# Fitting a nanobody to the helical face of a sugar transporter subunit

This site mixes greasy side chains with polar and charged ones on a surface built from helices. A binder has to cover the former without stranding the latter away from water. The target is the PTS lactose/cellobiose transporter subunit IIA from an unclassified Faecalibacterium, and the binder is a 120-residue nanobody. Nothing here was measured: all structures and outcomes come from a structure prediction model.

Target sequence: MDEKLLVTIFQIIGAAGSAKSNYMEAMAAAREGNFDEIDRLLKEGDDFYKEAHDIHIDLLGMQDSEEGLPTSLILIHAEDQMMSAEQTRMMAEEFIYLYKDKYGVKD

Starting nanobody: QVQLQESGGGLVQAGGSLRLSCAASGSSIEGDIMGWYRQAPGKQRELLASIYTEDEIAYADSVKDRFTISRDNAKNTVYLQINSLKPEDTAVYYCNSNPVSYDDGFGAYWGQGTQVTVSS

A model of the two together, with the target as the first chain:
Amino acid sequence: MDEKLLVTIFQIIGAAGSAKSNYMEAMAAAREGNFDEIDRLLKEGDDFYKEAHDIHIDLLGMQDSEEGLPTSLILIHAEDQMMSAEQTRMMAEEFIYLYKDKYGVKD
Amino acid sequence: QVQLQESGGGLVQAGGSLRLSCAASGSSIEGDIMGWYRQAPGKQRELLASIYTEDEIAYADSVKDRFTISRDNAKNTVYLQINSLKPEDTAVYYCNSNPVSYDDGFGAYWGQGTQVTVSS
């Protein structure tokens, strides 16, 4: 596999994974009733997700090249990690709302 | 859940070398995508090197030919050899694991980092 493509794949996986970790940490904090860091954690996660998305645009550019993109499991994994991160963000928002209600926290 | 602990950082003169280690515990890193990142003050964390299999190793252009990632699954450890160091390589260096199997966890796992300071 071309090294530039492999770097792109690993960058997407890393950024999407980091986004997911921030979202999971935000939910864990909310579960414990600790709301002070949630906005920062969500923002950091969103920054990582934006990084993954911007890198994914570079991947689309490679798809349009004469060589196209290979079918490989690690490339498919990069795609599924982006979707996983997006879904984790949506769920984090819902769970944080529920935990704030549970603890009586006002914005 | 895997826990990662970096070591091997320190103060080094420009042109010098260090070998960073990332010891994993709690679960095996075999089958994970392992990576080394760094973050300098005021900058975003950047990917330096990643390894999945012996044939799937990648380096950022900024460190290609100077840095070498390797893994020892028997020791559950990942290494980064960093050579020909420059003052701009000064940063905290982080190890990262991205499990491919859901049995190993969700999301990325990060170590606490090890400081590398390169003096001119």
């Amino acid at each position: 596999m071309d090294e530039k493509l492999l770097v792109t794949i690993f960058q997407i996986i890393g950024a999407a994974g980091s986004a997911k970790s921030n979202y999971m940490e935000a939910m864990a904090a909310a579960r414990e009733g600790n709301f002070d860091e949630i906005d920062r954690l969500l923002k950091e996660g969103d920054d990582f997700y934006k990084e993954a998305h911007d890198i994914h645009i570079d991947l689309l550019g490679m798809q349009d090249s004469e060589e196209g993109l290979p079918t490989s499991l690690i490339l498919i994994h990069a795609e599924d990690q982006m979707m996983s991160a997006e879904q984790t963000r949506m769920m984090a928002e819902e769970f944080i709302y529920l935990y704030k209600d549970k603890y009586g926290v006002k914005d | 859940q895997v826990q990662l602990q970096e070591s091997g950082g320190g103060l080094v003169q420009a042109g010098g070398s260090l070998r960073l280690s990332c010891a994993a515990s709690g679960s095996s890193i075999e089958g994970d995508i392992m990576g080394w990142y760094r973050q300098a003050p005021g900058k975003q964390r950047e990917l330096l090197a990643s390894i999945y299999t012996e044939d799937e190793i990648a380096y950022a252009d900024s460190v290609k030919d100077r840095f070498t990632i390797s893994r020892d699954n028997a020791k559950n450890t990942v290494y980064l050899q960093i050579n020909s160091l420059k003052p701009e390589d000064t940063a905290v260096y982080y190890c990262n694991s991205n499990p491919v199997s859901y049995d190993d966890g969700f999301g990325a796992y990060w170590g606490q980092g090890t400081q590398v300071t390169v003096s001119s």

Residues are numbered sequentially along each chain, not by an antibody scheme. Mutations are always in the nanobody, and each variant is made from, and compared with, the best design so far.

## CDR3 and the neighbouring loops

Problem: What does Y52H+Y102E do, replacing tyrosines in CDR2 and CDR3?

Solution: The variant is expected to be a stronger binder, and both mutations are carried forward. H52 keeps the tyrosine's contact with target F10 but not with I74. Y102 only grazed target D80 and Q81, and E102 has no steady partner. Binder F106 gains target M24. Neither mutation can be credited alone.

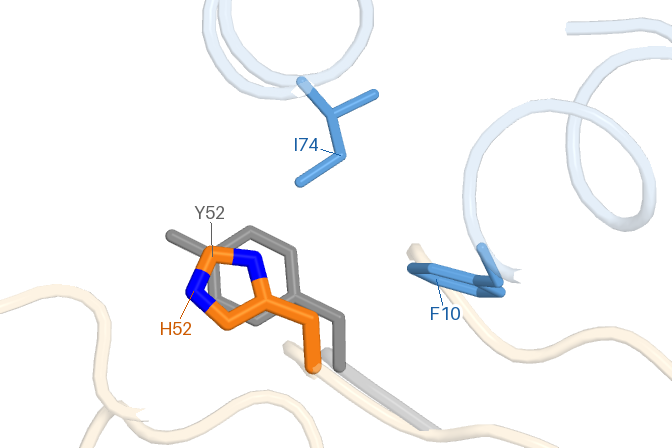
Y52H beside target F10 and I74, with the old side chain gray, the new one orange and target residues blue. Each close-up shows one of several predicted models, with close polar atoms joined by dashes; a bond that most other predictions lack is treated as absent in the text.

Problem: How does CDR3 respond to two aliphatic side chains, N98L+F106V?

Solution: The predicted effect is neutral, so neither is kept. L98 adds target G14 to the existing I13 contact, and binder G107 gains a backbone hydrogen bond to target S21. The small V106, however, gives up the ring's packing against target K20, M24 and T88. Gains and losses may cancel.

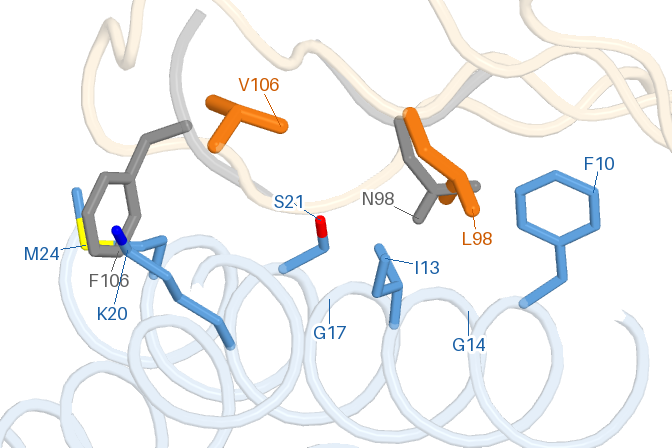
N98L+F106V near target I13, G14, K20 and M24.

Problem: What about V100T+F106L, also in CDR3?

Solution: This variant is about as likely to bind, by the model, and is set aside. Threonine, like valine, only brushes target H77. L106 loses the ring's packing, but backbone hydrogen bonds form from it to target S21 and from binder D104 to target K20, perhaps compensating.

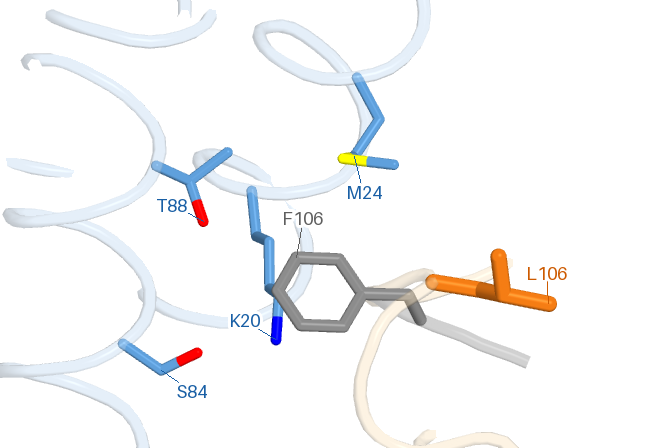
F106L with target K20, M24, S84 and T88.

Problem: What follows from G107N+A108S, making two small CDR3 residues larger and more polar?

Solution: The pair is expected to hurt. A108 rested on target G17, with backbone hydrogen bonds to G17 and S21; S108 has no steady contact, and N107 just grazes target K20. The pose shifts, and binder W110 loses its hydrogen bond to target S18. Such a close approach to the helix probably leaves little spare room.

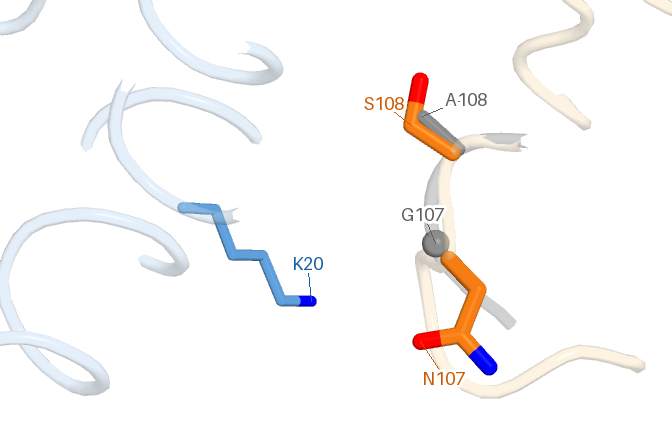
G107N+A108S near target K20, with the old binder laid onto the new pose.

Problem: How does I33L+F106Y fare, with conservative swaps in CDR1 and CDR3?

Solution: A weaker binder is expected. L33 holds target F10 and I13 but loses I74, while Y106 retains only M24 of the former K20, M24 and T88 patch. Binder H52 also leaves target F10. Similar chemistry apparently does not ensure a similar fit.

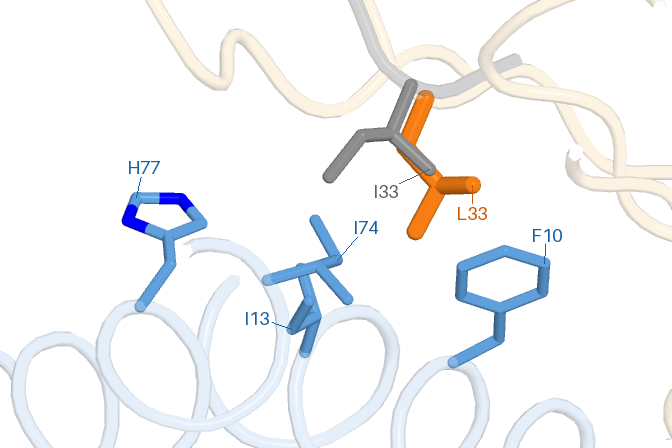
I33L among target F10, I13, I74 and H77.

Problem: What happens with N98E+G107N, which adds an acid and an amide to CDR3?

Solution: The predicted effect is strongly negative. N98 lay against target I13 and G107 skimmed G17, K20 and S21, but the variant cannot be placed with confidence, so its contacts are unknown. A charge beside greasy I13 may worsen whatever G107N costs.

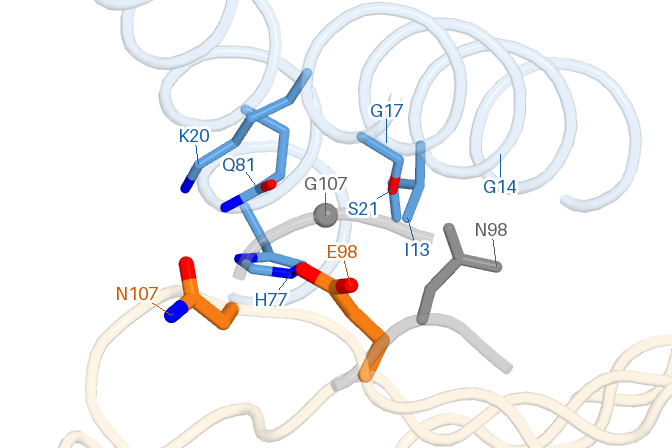
N98E+G107N with target I13, G17, K20 and S21.

Problem: What does an aromatic ring do in CDR3, with V100Y alone?

Solution: It is expected to help, and it joins the best design so far. Valine scarcely reached target H77, whereas tyrosine packs against it. The longer, flat side chain probably fills a gap beside the histidine ring.

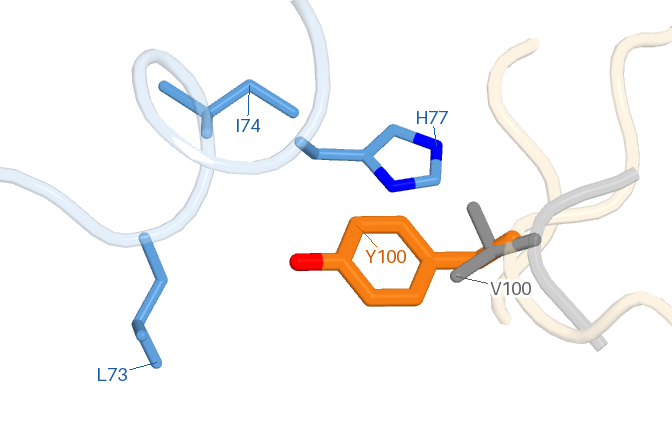
V100Y with target L73, I74 and H77.

## CDR2 and CDR3 around target I74 and H77

Problem: And an aromatic ring in CDR2, with E56W?

Solution: This variant is less likely to bind, by the model. W56 keeps the glutamate's contact with target I74 and adds M1 and L6, but binder I33 and H52 both lose I74 (H52 touches it in the best design so far). The bulky ring seems to gain its contacts at its neighbours' expense.

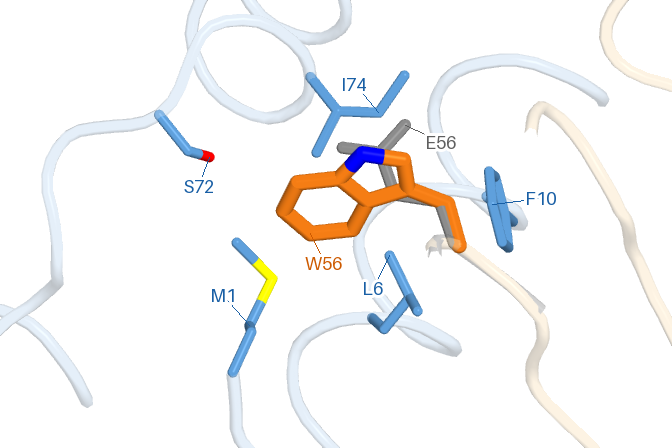
E56W with target M1, L6, F10 and I74.

Problem: How does E56V+Y100L fare, making a CDR2 and a CDR3 position aliphatic?

Solution: The predicted effect is negative. V56 trades target I74 for L6, and L100 still meets target H77. Binder H52 loses target F10 and I74, and binder F106 loses T88. Looser CDR2 packing may contribute, though either mutation could be responsible.

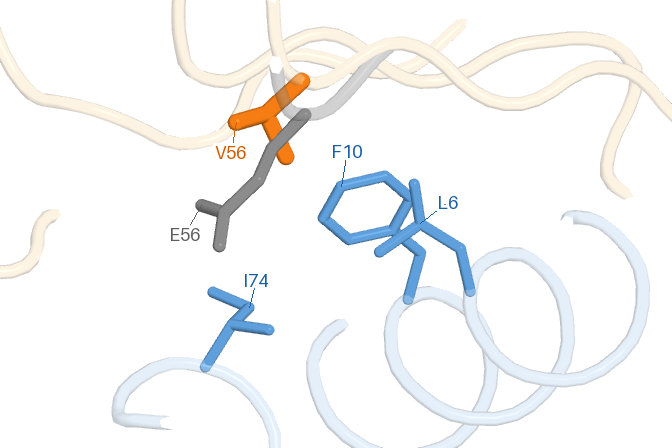
E56V with target L6, F10 and I74.

Problem: What if Y100L comes with a large CDR2 residue, as S50W+Y100L?

Solution: A much weaker binder is expected. W50 touches target F10, as serine did, and L100 stays on target H77. Yet binder L47 loses F10, and binder H52 and E56 lose target I74. Tryptophan may wedge the surfaces apart.

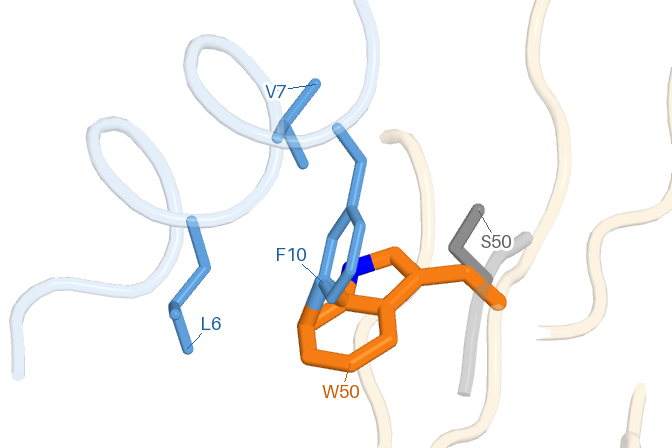
S50W with target L6, V7 and F10.

Problem: What does a different CDR3 ring do, with Y100H?

Solution: The swap is expected to hurt. Both rings pack against target H77, so the contacts do not explain the difference. The smaller, more polar histidine may cover that surface less well.

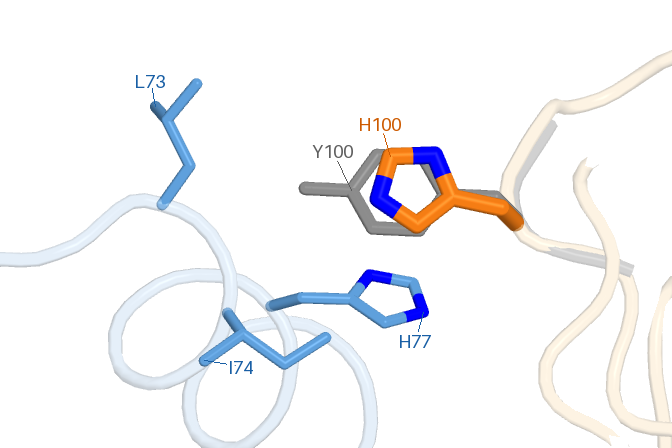
Y100H with target L73, I74 and H77.

## The surface around target F10

Problem: What comes of shrinking two adjacent CDR2 residues, S50G+I51V?

Solution: The variant is more likely to bind, by the model, and both mutations are carried forward. Serine packed against target F10, while glycine hardly touches it. Position 51 goes from no steady contact to a faint one with F10. Less bulk may let that ring settle closer, though the mutations are not tested separately.

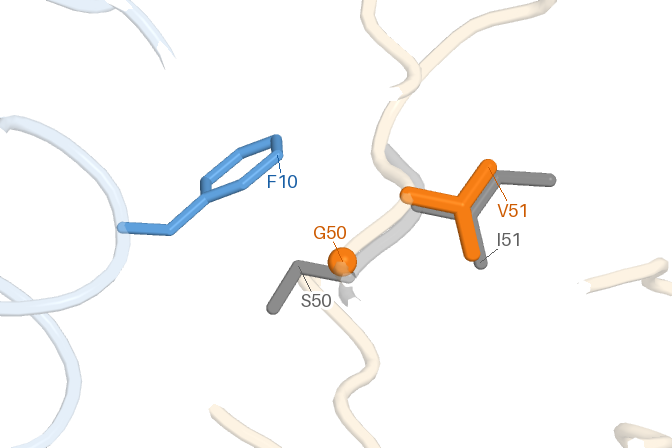
S50G+I51V beside target F10.

Problem: What about H52F+N98R, a greasier CDR2 ring and a positive charge in CDR3?

Solution: This is expected to be a weaker binder. F52 keeps target F10 and I74. R98 still meets target I13 and gains a hydrogen bond to Q81, but it sits near positively charged K20. Repulsion may contribute, as may the loss of target I74 by binder I33 and E56.

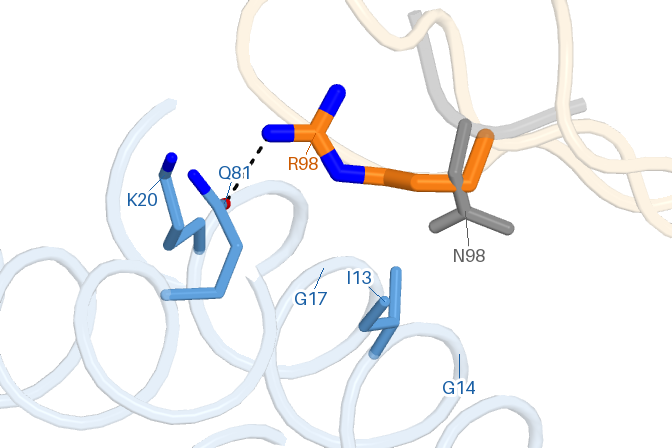
N98R with target I13, K20 and Q81.

Problem: How does I33R+G50P fare, with a charge in CDR1 and proline in CDR2?

Solution: It is expected to hurt badly. R33 keeps target F10 and I13 but exchanges I74 for H77, with which it forms a hydrogen bond. P50 presses on target F10, while binder H52 loses F10 and I74 and binder E56 loses I74. Burying a charge and stiffening the backbone are both plausible costs.

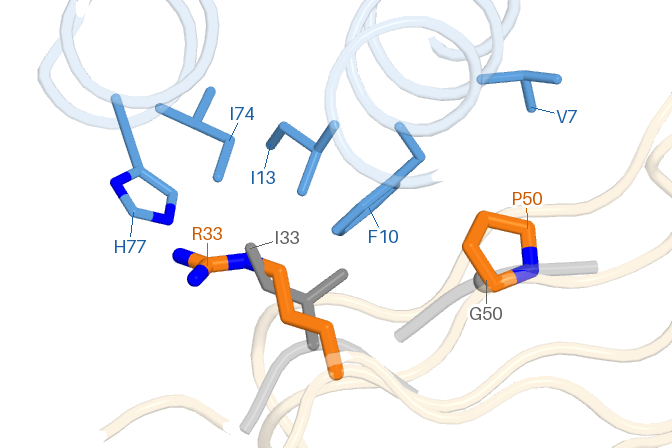
I33R+G50P with target F10, I13, I74 and H77.

Problem: What does enlarging a CDR2 alanine do, with A58Y?

Solution: The variant is far less likely to bind, by the model. Tyrosine meets the same target residues as alanine: L6, V7 and F10. Meanwhile, binder L47 loses target Q11, H52 loses F10, and Y59 loses its backbone hydrogen bond to E3. The methyl group probably fills the available space already.

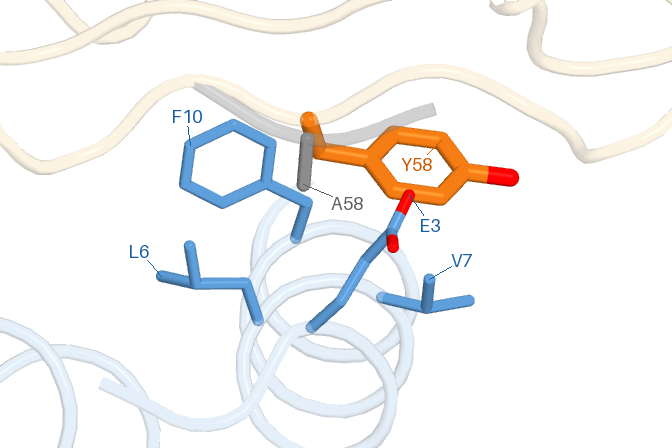
A58Y with target E3, L6, V7 and F10.

Problem: What about G50A+E56D, each a one-carbon change in CDR2?

Solution: The predicted effect is negative. A50 packs against target F10, while D56 gives up target I74 and only skims L6 and F10. Binder H52 loses I74 too. The added methyl may crowd, the shorter acid may lack reach, or both.

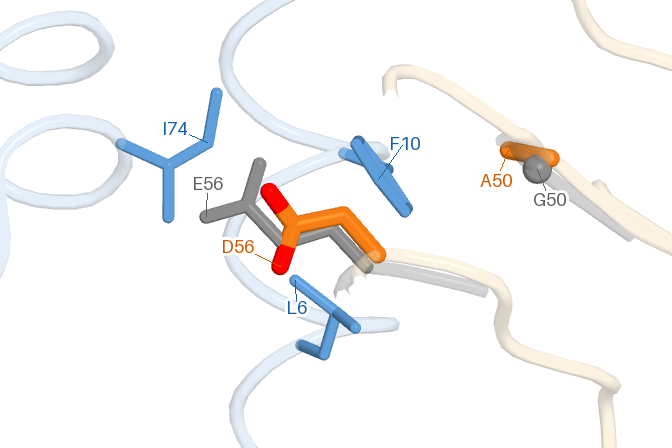
G50A+E56D with target L6, F10 and I74.

Problem: What follows from G50T+Y100G, adding a side chain in CDR2 and removing one in CDR3?

Solution: A far weaker binder is expected. T50 leans on target F10, and G100 loses nearly all contact with target H77, although the binder's P99 backbone gains a hydrogen bond there. Binder I33 and H52 lose target I74. Crowding at one position and a gap at the other may add up.

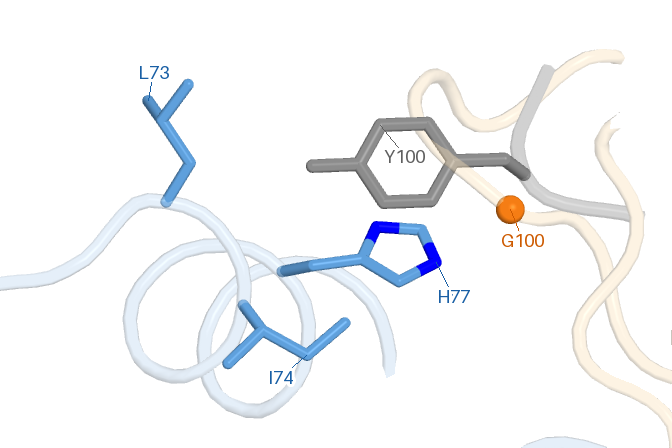
Y100G with target L73, I74 and H77.

Problem: How does an aliphatic CDR2 replacement fare, with A58L?

Solution: It is expected to hurt considerably. Leucine keeps target L6, V7 and F10, but binder H52 loses F10 and binder K64 stops packing against target E3. A new hydrogen bond from binder E102 to target S84 does not compensate. As with tyrosine, size is the likely problem.

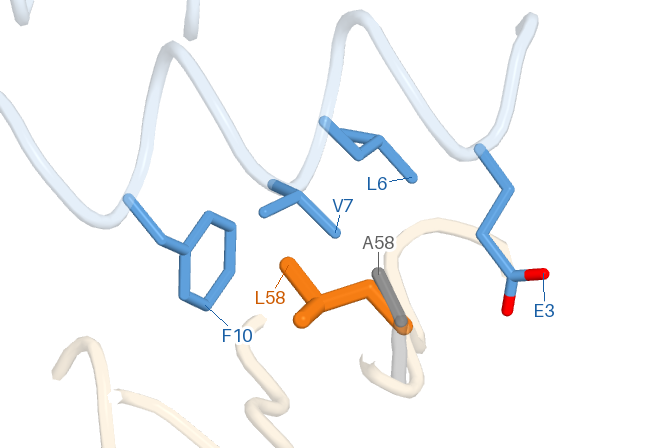
A58L with target E3, L6, V7 and F10.

## The whole interface

The best design overall carries S50G+I51V+Y52H+V100Y+Y102E. Its interface is predicted with confidence, and it is expected to be a much stronger binder than the starting nanobody.

Final sequence: QVQLQESGGGLVQAGGSLRLSCAASGSSIEGDIMGWYRQAPGKQRELLAGVHTEDEIAYADSVKDRFTISRDNAKNTVYLQINSLKPEDTAVYYCNSNPYSEDDGFGAYWGQGTQVTVSS

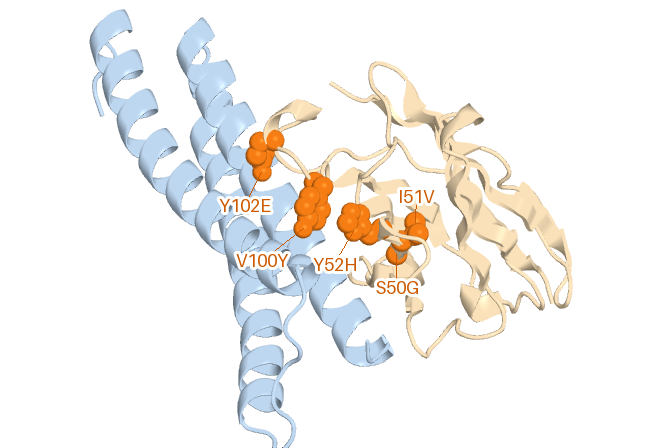
The final complex, with the target pale blue, the binder pale orange and side chains that differ from the start as orange spheres.

The predictions favor a snug fit around target F10 and I74. Binder I33 and H52 touch both, L47 meets F10, and E56 reaches I74. Position 58 favors alanine over larger residues. Glycine looks best at 50, although it and every alternative come paired with another mutation. Tyrosine is the favored side chain at 100, against target H77.

Further along CDR3, the favored design keeps neutral N98 by target I13, and small G107 and A108 near G17 and S21. F106 covers target K20, M24 and T88, though aliphatic replacements are tolerated in the pairs tried. Polar links complete the modelled interface: binder K64 and the Y59 backbone to target E3, binder E102 to target K20, and binder W110 to target S18.

The predictions argue against added bulk at 50, 56 and 58 and, less directly, against charges at 33 and 98 or larger residues at 107 and 108. Above all, they disfavor new contacts that pull neighbouring side chains off target F10 and I74.